# Side-chain replacements in a nanobody against a YigZ family protein

The target, a YigZ family protein from a Clostridiales bacterium: MEFAKTNEIVEKKSKFLGFLLECEDEETIKKALECLKKEHKKANHICWAGRMKSPFFEKAVDDGEPSGTAGRPILGVMQKKDKQNACIFVVRYFGGIKLGAGGLVRAYAKVAADLLQ

The starting nanobody: QVQLQESGGGLVQAGGSLRLSCAASGRTSSIIVMGWFRKAPGKEREFVAAIILGLDVTYYADSVKGRFAFSRDNAKNTVYLQMNSLKPEDTAVYYCVAYVDSSSSGSSGDDDDYWGQGTQVTVSS

Co-folded model of the target and the binder:
Amino acid sequence: MEFAKTNEIVEKKSKFLGFLLECEDEETIKKALECLKKEHKKANHICWAGRMKSPFFEKAVDDGEPSGTAGRPILGVMQKKDKQNACIFVVRYFGGIKLGAGGLVRAYAKVAADLLQ
Amino acid sequence: QVQLQESGGGLVQAGGSLRLSCAASGRTSSIIVMGWFRKAPGKEREFVAAIILGLDVTYYADSVKGRFAFSRDNAKNTVYLQMNSLKPEDTAVYYCVAYVDSSSSGSSGDDDDYWGQGTQVTVSS
């Protein structure tokens, strides 16, 4: 599986690994998610958002993070930057210092924004 | 230090509208996210809406998308939540939250979130 871009940030010792996938169908998203799950078996969360124009698709997944703190921030960034036919995955490893809801929003949004520079 | 003061709650009939306000004071230049959460009796606290200030990105919970609109007034350090087409299920205490960059605030450790005291919204059928 080849991603167009990857990055990493650290917040409160948690690692957030970002993966930008350019794609035009849901099956490619499913294959990428399976690949990331195999590569990152110890990750606490694999959150993501995807947008496609034809056929229309828009989805945000928090994968165990508090509601509205992960997938939705990612999707919001993709919408603001008018990025389509793409999916952004963020793999999180918990680092031992708790992030609040706002801190999670910031971290997921920053990974997504940096990927779309 | 950041202080948050919510206002604008009240009683409204289903289908009606309310506008919540959250005024921030203190070290407001350090705020990077502002948002709204709500807590209804017998339910977990849930996300409603937020803005990422540096990116000017807003987003919403699915349950309120299309009905609620987030906005801000930078001159007053205030964010708003316009709530339209209100339903009894929207009844809750609504909390404003601000996330502050800990390096800018001089804080160390876990406390990066500031919360208001909440404002009650009650939607009658």
């Amino acid at each position: 599986m080849e991603f167009a871009k990857t990055n990493e940030i650290v917040e409160k010792k948690s690692k957030f690994l970002g993966f930008l996938l350019e794609c035009e169908d849901e099956e490619t998203i499913k294959k990428a998610l399976e690949c990331l799950k195999k590569e990152h078996k110890k990750a606490n969360h694999i959150c993501w958002a995807g947008r496609m124009k034809s056929p229309f698709f828009e989805k945000a997944v928090d994968d165990g993070e508090p509601s509205g703190t992960a997938g939705r921030p990612i999707l919001g960034v993709m919408q603001k930057k008018d990025k389509q036919n793409a999916c952004i995955f963020v793999v999180r490893y918990f680092g031992g210092i708790k992030l609040g809801a706002g801190g999670l929003v910031r971290a997921y949004a920053k990974v997504a924004a940096d990927l779309l520079q | 230090q950041v202080q948050l003061q919510e206002s604008g709650g009240g009683l409204v009939q289903a289908g009606g509208s309310l506008r919540l306000s959250c005024a921030a004071s203190g070290r407001t230049s350090s705020i990077i996210v502002m948002g709204w959460f709500r807590k209804a009796p017998g339910k977990e606290r849930e996300f409603v809406a937020a803005i990422i200030l540096g990116l000017d990105v807003t987003y919403y919970a699915d349950s309120v998308k299309g009905r609620f609109a987030f906005s801000r007034d930078n001159a007053k350090n205030t964010v708003y939540l316009q709530m339209n087409s209100l339903k009894p299920e929207d009844t809750a205490v609504y909390y404003c939250v601000a996330y502050v960059d800990s390096s800018s605030s001089g804080s160390s450790g876990d406390d990066d979130d500031y919360w208001g005291q909440g404002t009650q919204v009650t939607v009658s059928s």

Numbering is sequential along each chain, not by antibody convention. The target site is largely helical, with small or nonpolar residues (P73, G76, V77, G102, V105, A109, A113) among basic ones (R72, K80, R106), and loops that contribute K12 and K98. The nanobody meets it mainly through CDR2 and CDR3.

Every structure and effect on binding here comes from computation, not experiment. Each candidate modifies the best nanobody so far, called the parent sequence.

## V33L

Problem. V33 in CDR1 rests against target V105. Which way does affinity move with V33L?

Solution. Downward, by prediction. No reliable pose emerges; perhaps the longer leucine crowds the helix.

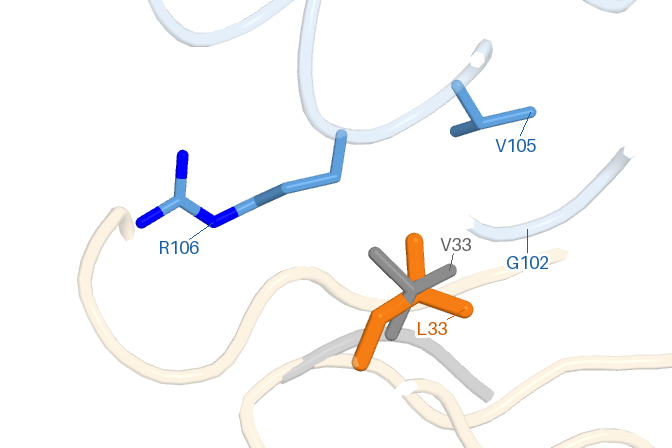
V33L beside target G102, V105 and R106, with the old side chain gray, the new one orange and target residues blue. In every panel, a dashed line is a polar contact in that particular model; the text follows the consensus of the predictions, so the two can differ.

## T58P and Y99F

Problem. T58 in CDR2 has no steady partner, while Y99 in CDR3 lies against target G102 and G103. Is binding preserved with T58P and Y99F?

Solution. No, predicted binding falls sharply, and the pose is uncertain. Proline may distort the backbone, or the lost hydroxyl may matter; neither is tested alone.

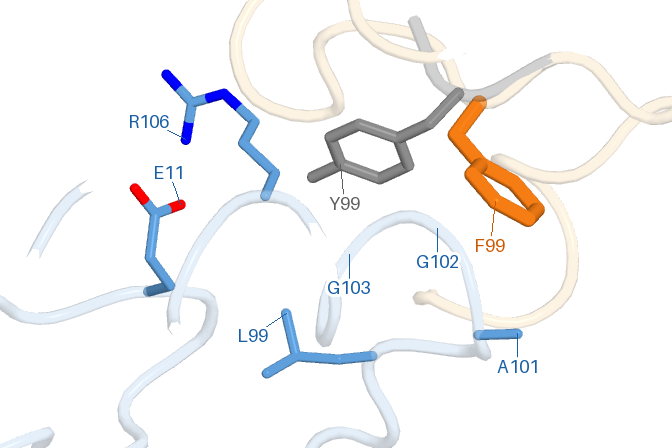
Y99F near target A101, G102 and G103.

## G109D

Problem. The backbone of G109 in CDR3 hydrogen-bonds to target K12. Can I order G109D without losing binding?

Solution. Yes, binding is expected to hold steady. The K12 bond goes and aspartate only grazes target K98. Nanobody I52 leaves target A109, while nanobody Y59 gains a hydrogen bond to the backbone of target G68. These changes may cancel, and the parent sequence stays.

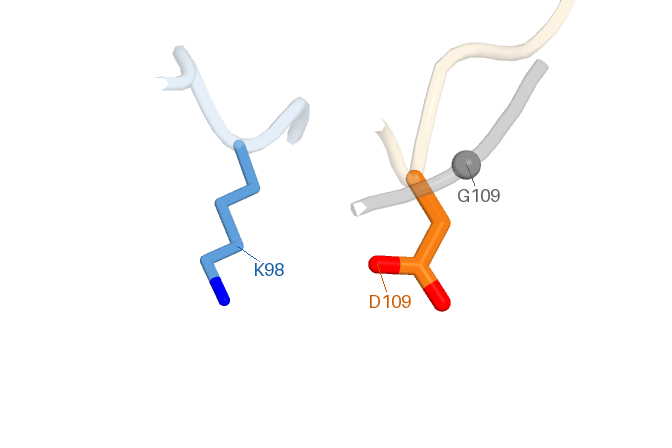
G109D near target K98, with the old binder laid onto the new pose.

## Y99V

Problem. Nanobody Y99 covers target G102 and G103. Is Y99V an upgrade?

Solution. No, it is a large predicted downgrade, with no dependable pose. Glycines leave backbone exposed for a ring to lie on, and valine probably cannot reach it.

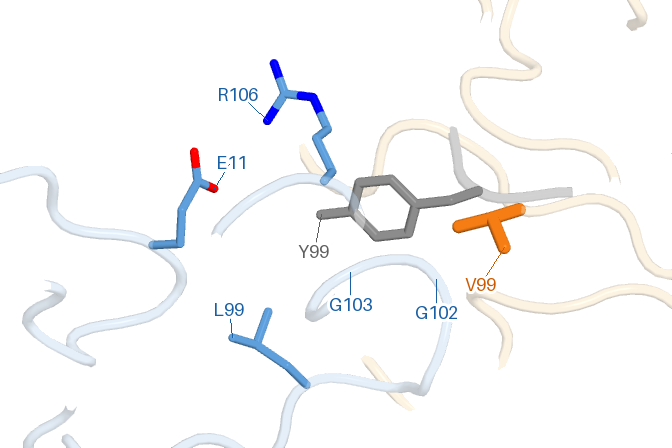
Y99V near target G102, G103 and R106.

## T58P and V100T

Problem. Neither T58 in CDR2 nor V100 in CDR3 touches the target consistently. Is T58P with V100T worth pursuing?

Solution. No, it is predicted to bind worse, and its placement is unresolved. Contacts do not explain this, though either replacement could alter loop shape.

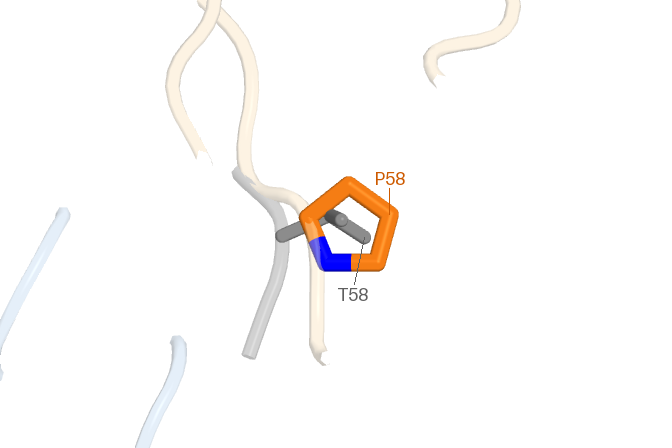
T58P laid onto the earlier pose, with no target residue close enough to draw.

## I52R

Problem. I52 in CDR2 sits on target V105 and A109. Which direction does affinity take with I52R?

Solution. Steeply downward in the model, which finds no convincing pose. A long, charged arginine likely suits neither this nonpolar patch nor the neighboring target R106.

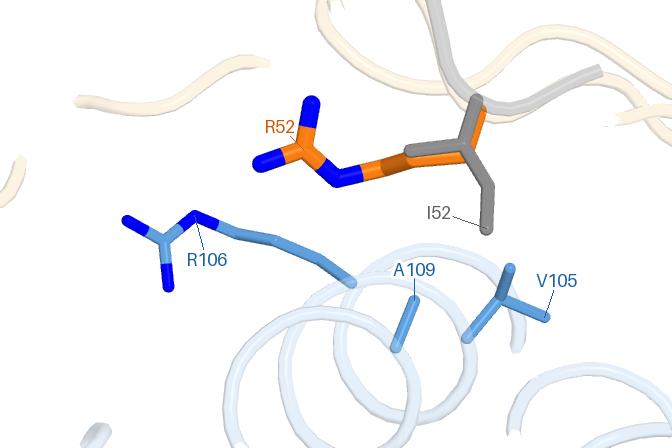
I52R near target V105, R106 and A109.

## L55F

Problem. L55 in CDR2 touches target A109 and A113. Does L55F preserve binding?

Solution. Yes, predicted binding is essentially preserved. Phenylalanine keeps both alanines and adds target K110, while nanobody Y59 hydrogen-bonds to the backbone of target G68. The patch seems to accept a ring without rewarding it, so leucine stays.

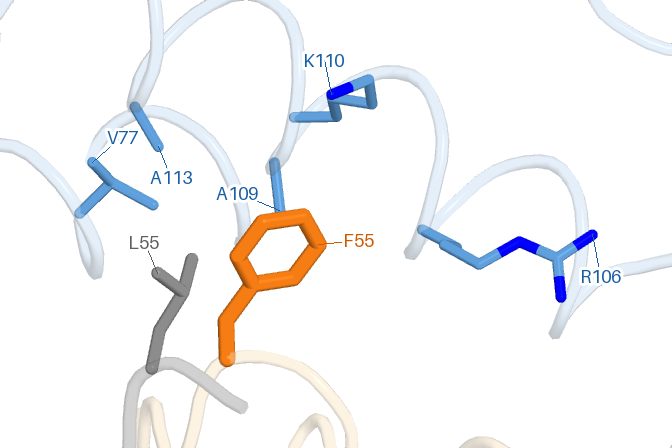
L55F near target A109, K110 and A113.

## L55D and D113P

Problem. Nanobody L55 covers target A109 and A113. D113 in CDR3 touches target G100 and hydrogen-bonds to the backbone of target A101. Can I safely order L55D with D113P?

Solution. No, binding is expected to drop, and no pose is trustworthy. Charge on the alanines may be costly, but proline could also strain CDR3.

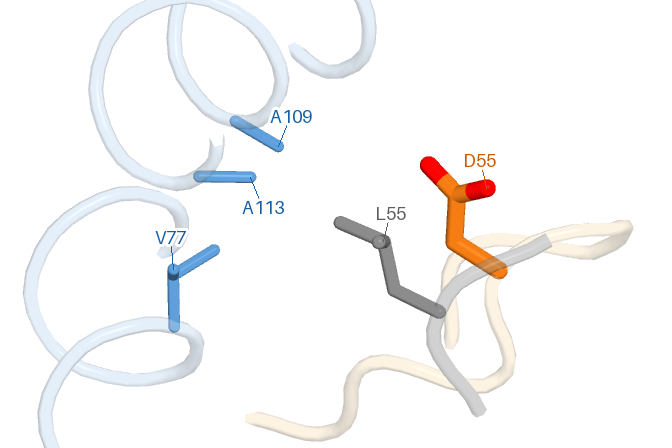
L55D near target V77, A109 and A113.

## Y59F

Problem. Y59 in CDR2 nestles against target R72, P73 and V105. Is Y59F an upgrade?

Solution. Yes, a predicted upgrade, and it enters the parent sequence. The ring keeps its partners. Nanobody F37 and W115 now meet target T69 and A101 respectively, and nanobody D113 hydrogen-bonds to the backbone of target G102. Nanobody V33 loses target V105, and nanobody Y60 its backbone bond to target R72. Removing the hydroxyl may let the surfaces settle together more favorably.

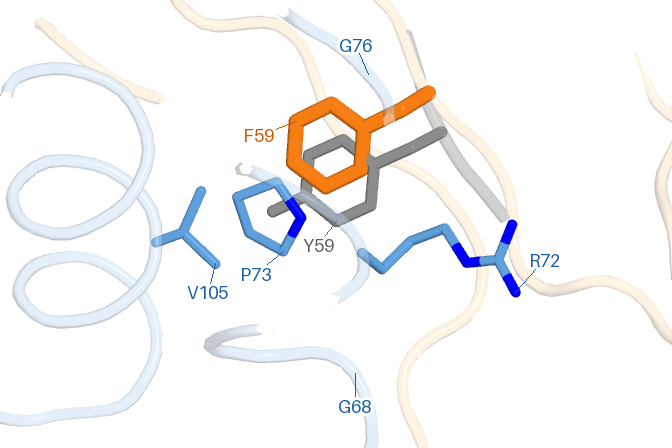
Y59F near target R72, P73 and V105.

## S107D

Problem. S107 in CDR3 only brushes target I97. Is S107D worth pursuing?

Solution. Not for binding, which is predicted to be about unchanged. Aspartate makes the same glancing contact, so its charge apparently finds no partner. Serine stays.

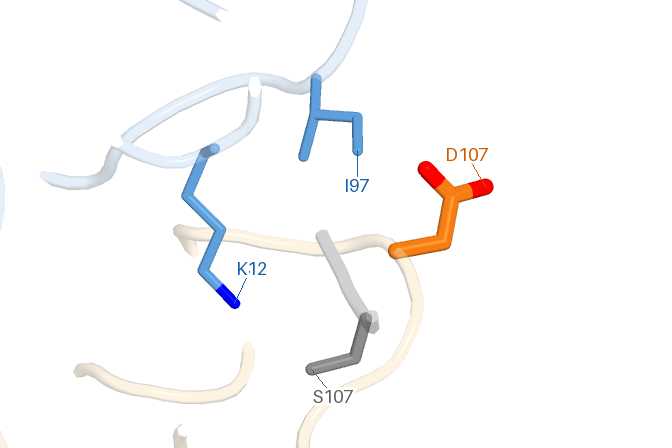
S107D near target K12 and I97.

## F59N

Problem. Nanobody F59 contacts target R72, P73 and V105. Where does affinity go with F59N?

Solution. Downward, as computed. Asparagine retains only R72, and is probably too small and polar to cover the proline and valine.

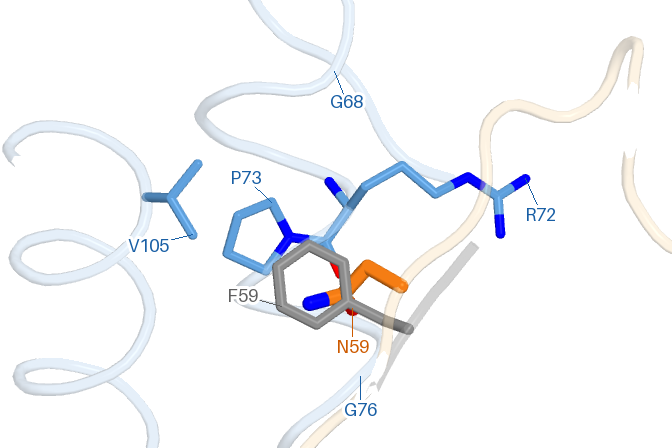
F59N near target R72, P73 and V105.

## L55V

Problem. Nanobody L55 spans target A109 and A113. Is binding preserved with L55V?

Solution. No, modelled binding is greatly reduced. Valine merely skims target K80 and A113. Since phenylalanine is tolerated, this position seems to need reach as well as nonpolar character.

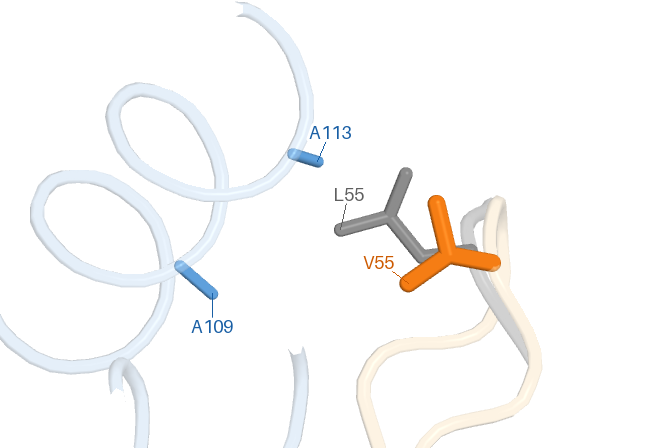
L55V near target A109 and A113.

## V57S and D110N

Problem. V57 in CDR2 leans on target G76 and K80, and D110 in CDR3 hardly reaches target K98. Can I order V57S with D110N without worry?

Solution. No, binding is expected to fall a long way, and the pose is unsettled. Lost nonpolar packing, lost negative charge or both could be responsible.

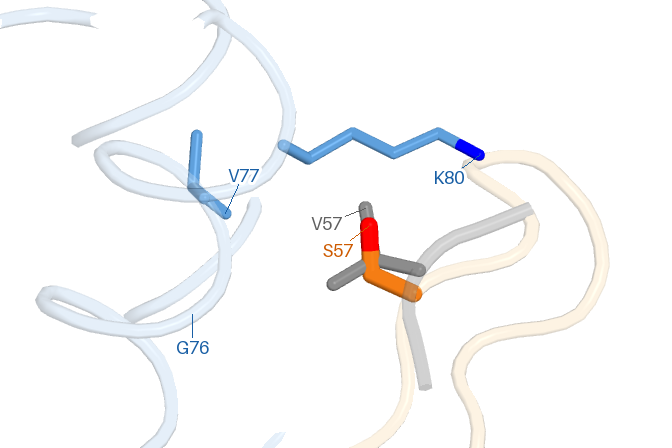
V57S near target G76, V77 and K80.

## F59G

Problem. The ring of nanobody F59 lies across target R72, P73 and V105. Is F59G an upgrade?

Solution. No, it is a severe predicted downgrade, without a clear pose. Removing the side chain likely leaves a gap and loosens the backbone.

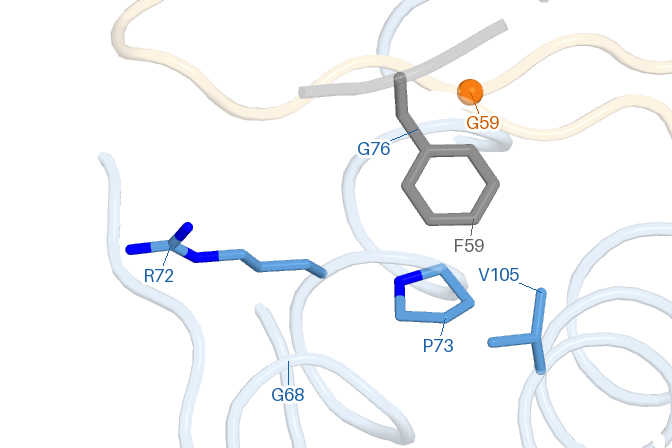
F59G near target R72, P73 and V105.

## D110E

Problem. Nanobody D110 makes only marginal contact with target K98. Is D110E worth pursuing?

Solution. Yes, it is predicted to bind better and is carried forward. Glutamate packs against K98 and forms a salt bridge with it, and their backbones share a hydrogen bond. The extra methylene plausibly brings the same charge within range.

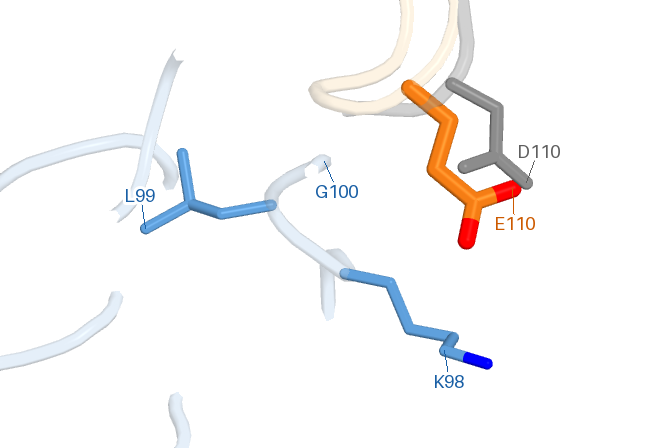
D110E near target K98, L99 and G100.

## I52V and D113H

Problem. Nanobody I52 touches target V105 and A109. Nanobody D113 meets target G100 and hydrogen-bonds to the target backbone at A101, G102 and G103. Which way does affinity move with I52V and D113H?

Solution. Upward, by prediction, and both join the parent sequence. The pose shifts: V52 rests on target R106, and H113 has no stable contact. Nanobody I32 and V33 gain target G102, and nanobody L55 gains target K110. Nanobody V33 leaves target R106, and nanobody F37 leaves target T69 and A101. The new seating may outweigh the lost hydrogen bonds, but neither replacement can be credited alone.

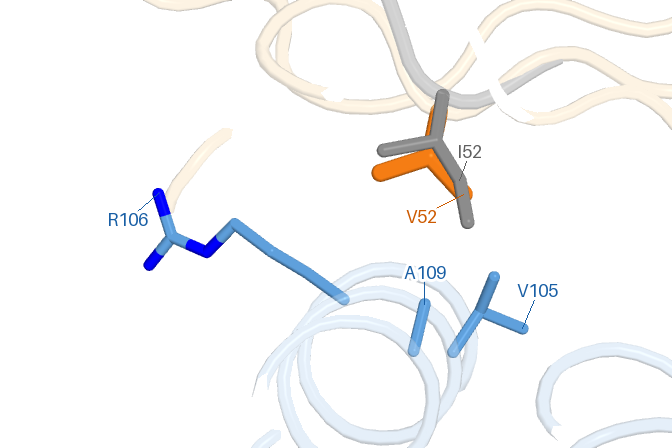
I52V near target V105, R106 and A109.

## V52Y and S103Q

Problem. Nanobody V52 contacts target R106, while S103 in CDR3 grazes target K12. Is binding preserved with V52Y and S103Q?

Solution. No, predicted binding is reduced. Tyrosine reaches target V105, R106 and A109, and glutamine still only grazes K12. However, nanobody I32, V33 and L55 lose target R106, G102 and K110 respectively. The ring may prop its neighbors away, though its effect is not isolated.

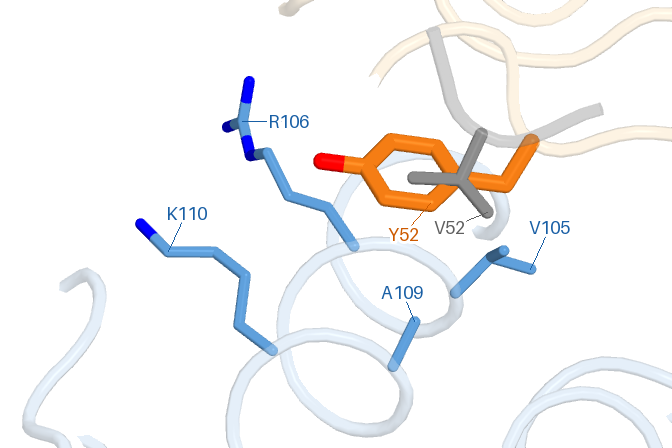
V52Y near target V105, R106, A109 and K110.

## What this target wants

The best design carries I52V, Y59F, D110E and D113H, and is predicted to bind far better than the start: QVQLQESGGGLVQAGGSLRLSCAASGRTSSIIVMGWFRKAPGKEREFVAAIVLGLDVTFYADSVKGRFAFSRDNAKNTVYLQMNSLKPEDTAVYYCVAYVDSSSSGSSGEDDHYWGQGTQVTVSS

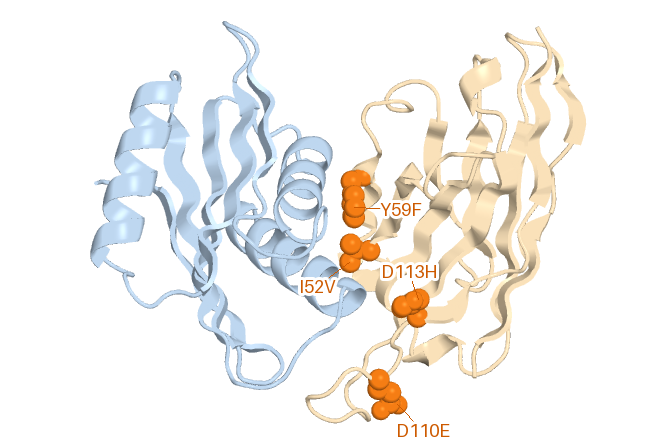
The final complex, with the target pale blue, the binder pale orange and side chains that differ from the start as orange spheres.

The predictions favor a nonpolar CDR2 fitted to the target helices. Nanobody position 59 does best with phenylalanine over target R72, P73 and V105. Position 55 needs the reach of leucine or phenylalanine to cover target A109 and A113. In the confidently modelled final interface, nanobody V57 lies on target G76 and V77, and nanobody V52 on target R106. Nanobody I32, V33 and Y99 gather around target G102, and both candidates lacking that tyrosine fare much worse.

They also favor acidic side chains that reach the target's basic residues. Glutamate outperforms aspartate at nanobody position 110, although its bridge to target K98 is not among the final contacts. There, nanobody D101 pairs with target K12 and R106, while nanobody K65 makes an oppositely oriented salt bridge with target E58.

The predictions discourage shrinking nanobody positions 55, 59 or 99, lengthening 33 to leucine, and placing arginine at 52. Tyrosine at 52, aspartate at 55, serine at 57 and proline at 58 or 113 are suspect, but appear only in paired replacements. Overall, they favor side chains sized to their patch over those that simply touch more of the target.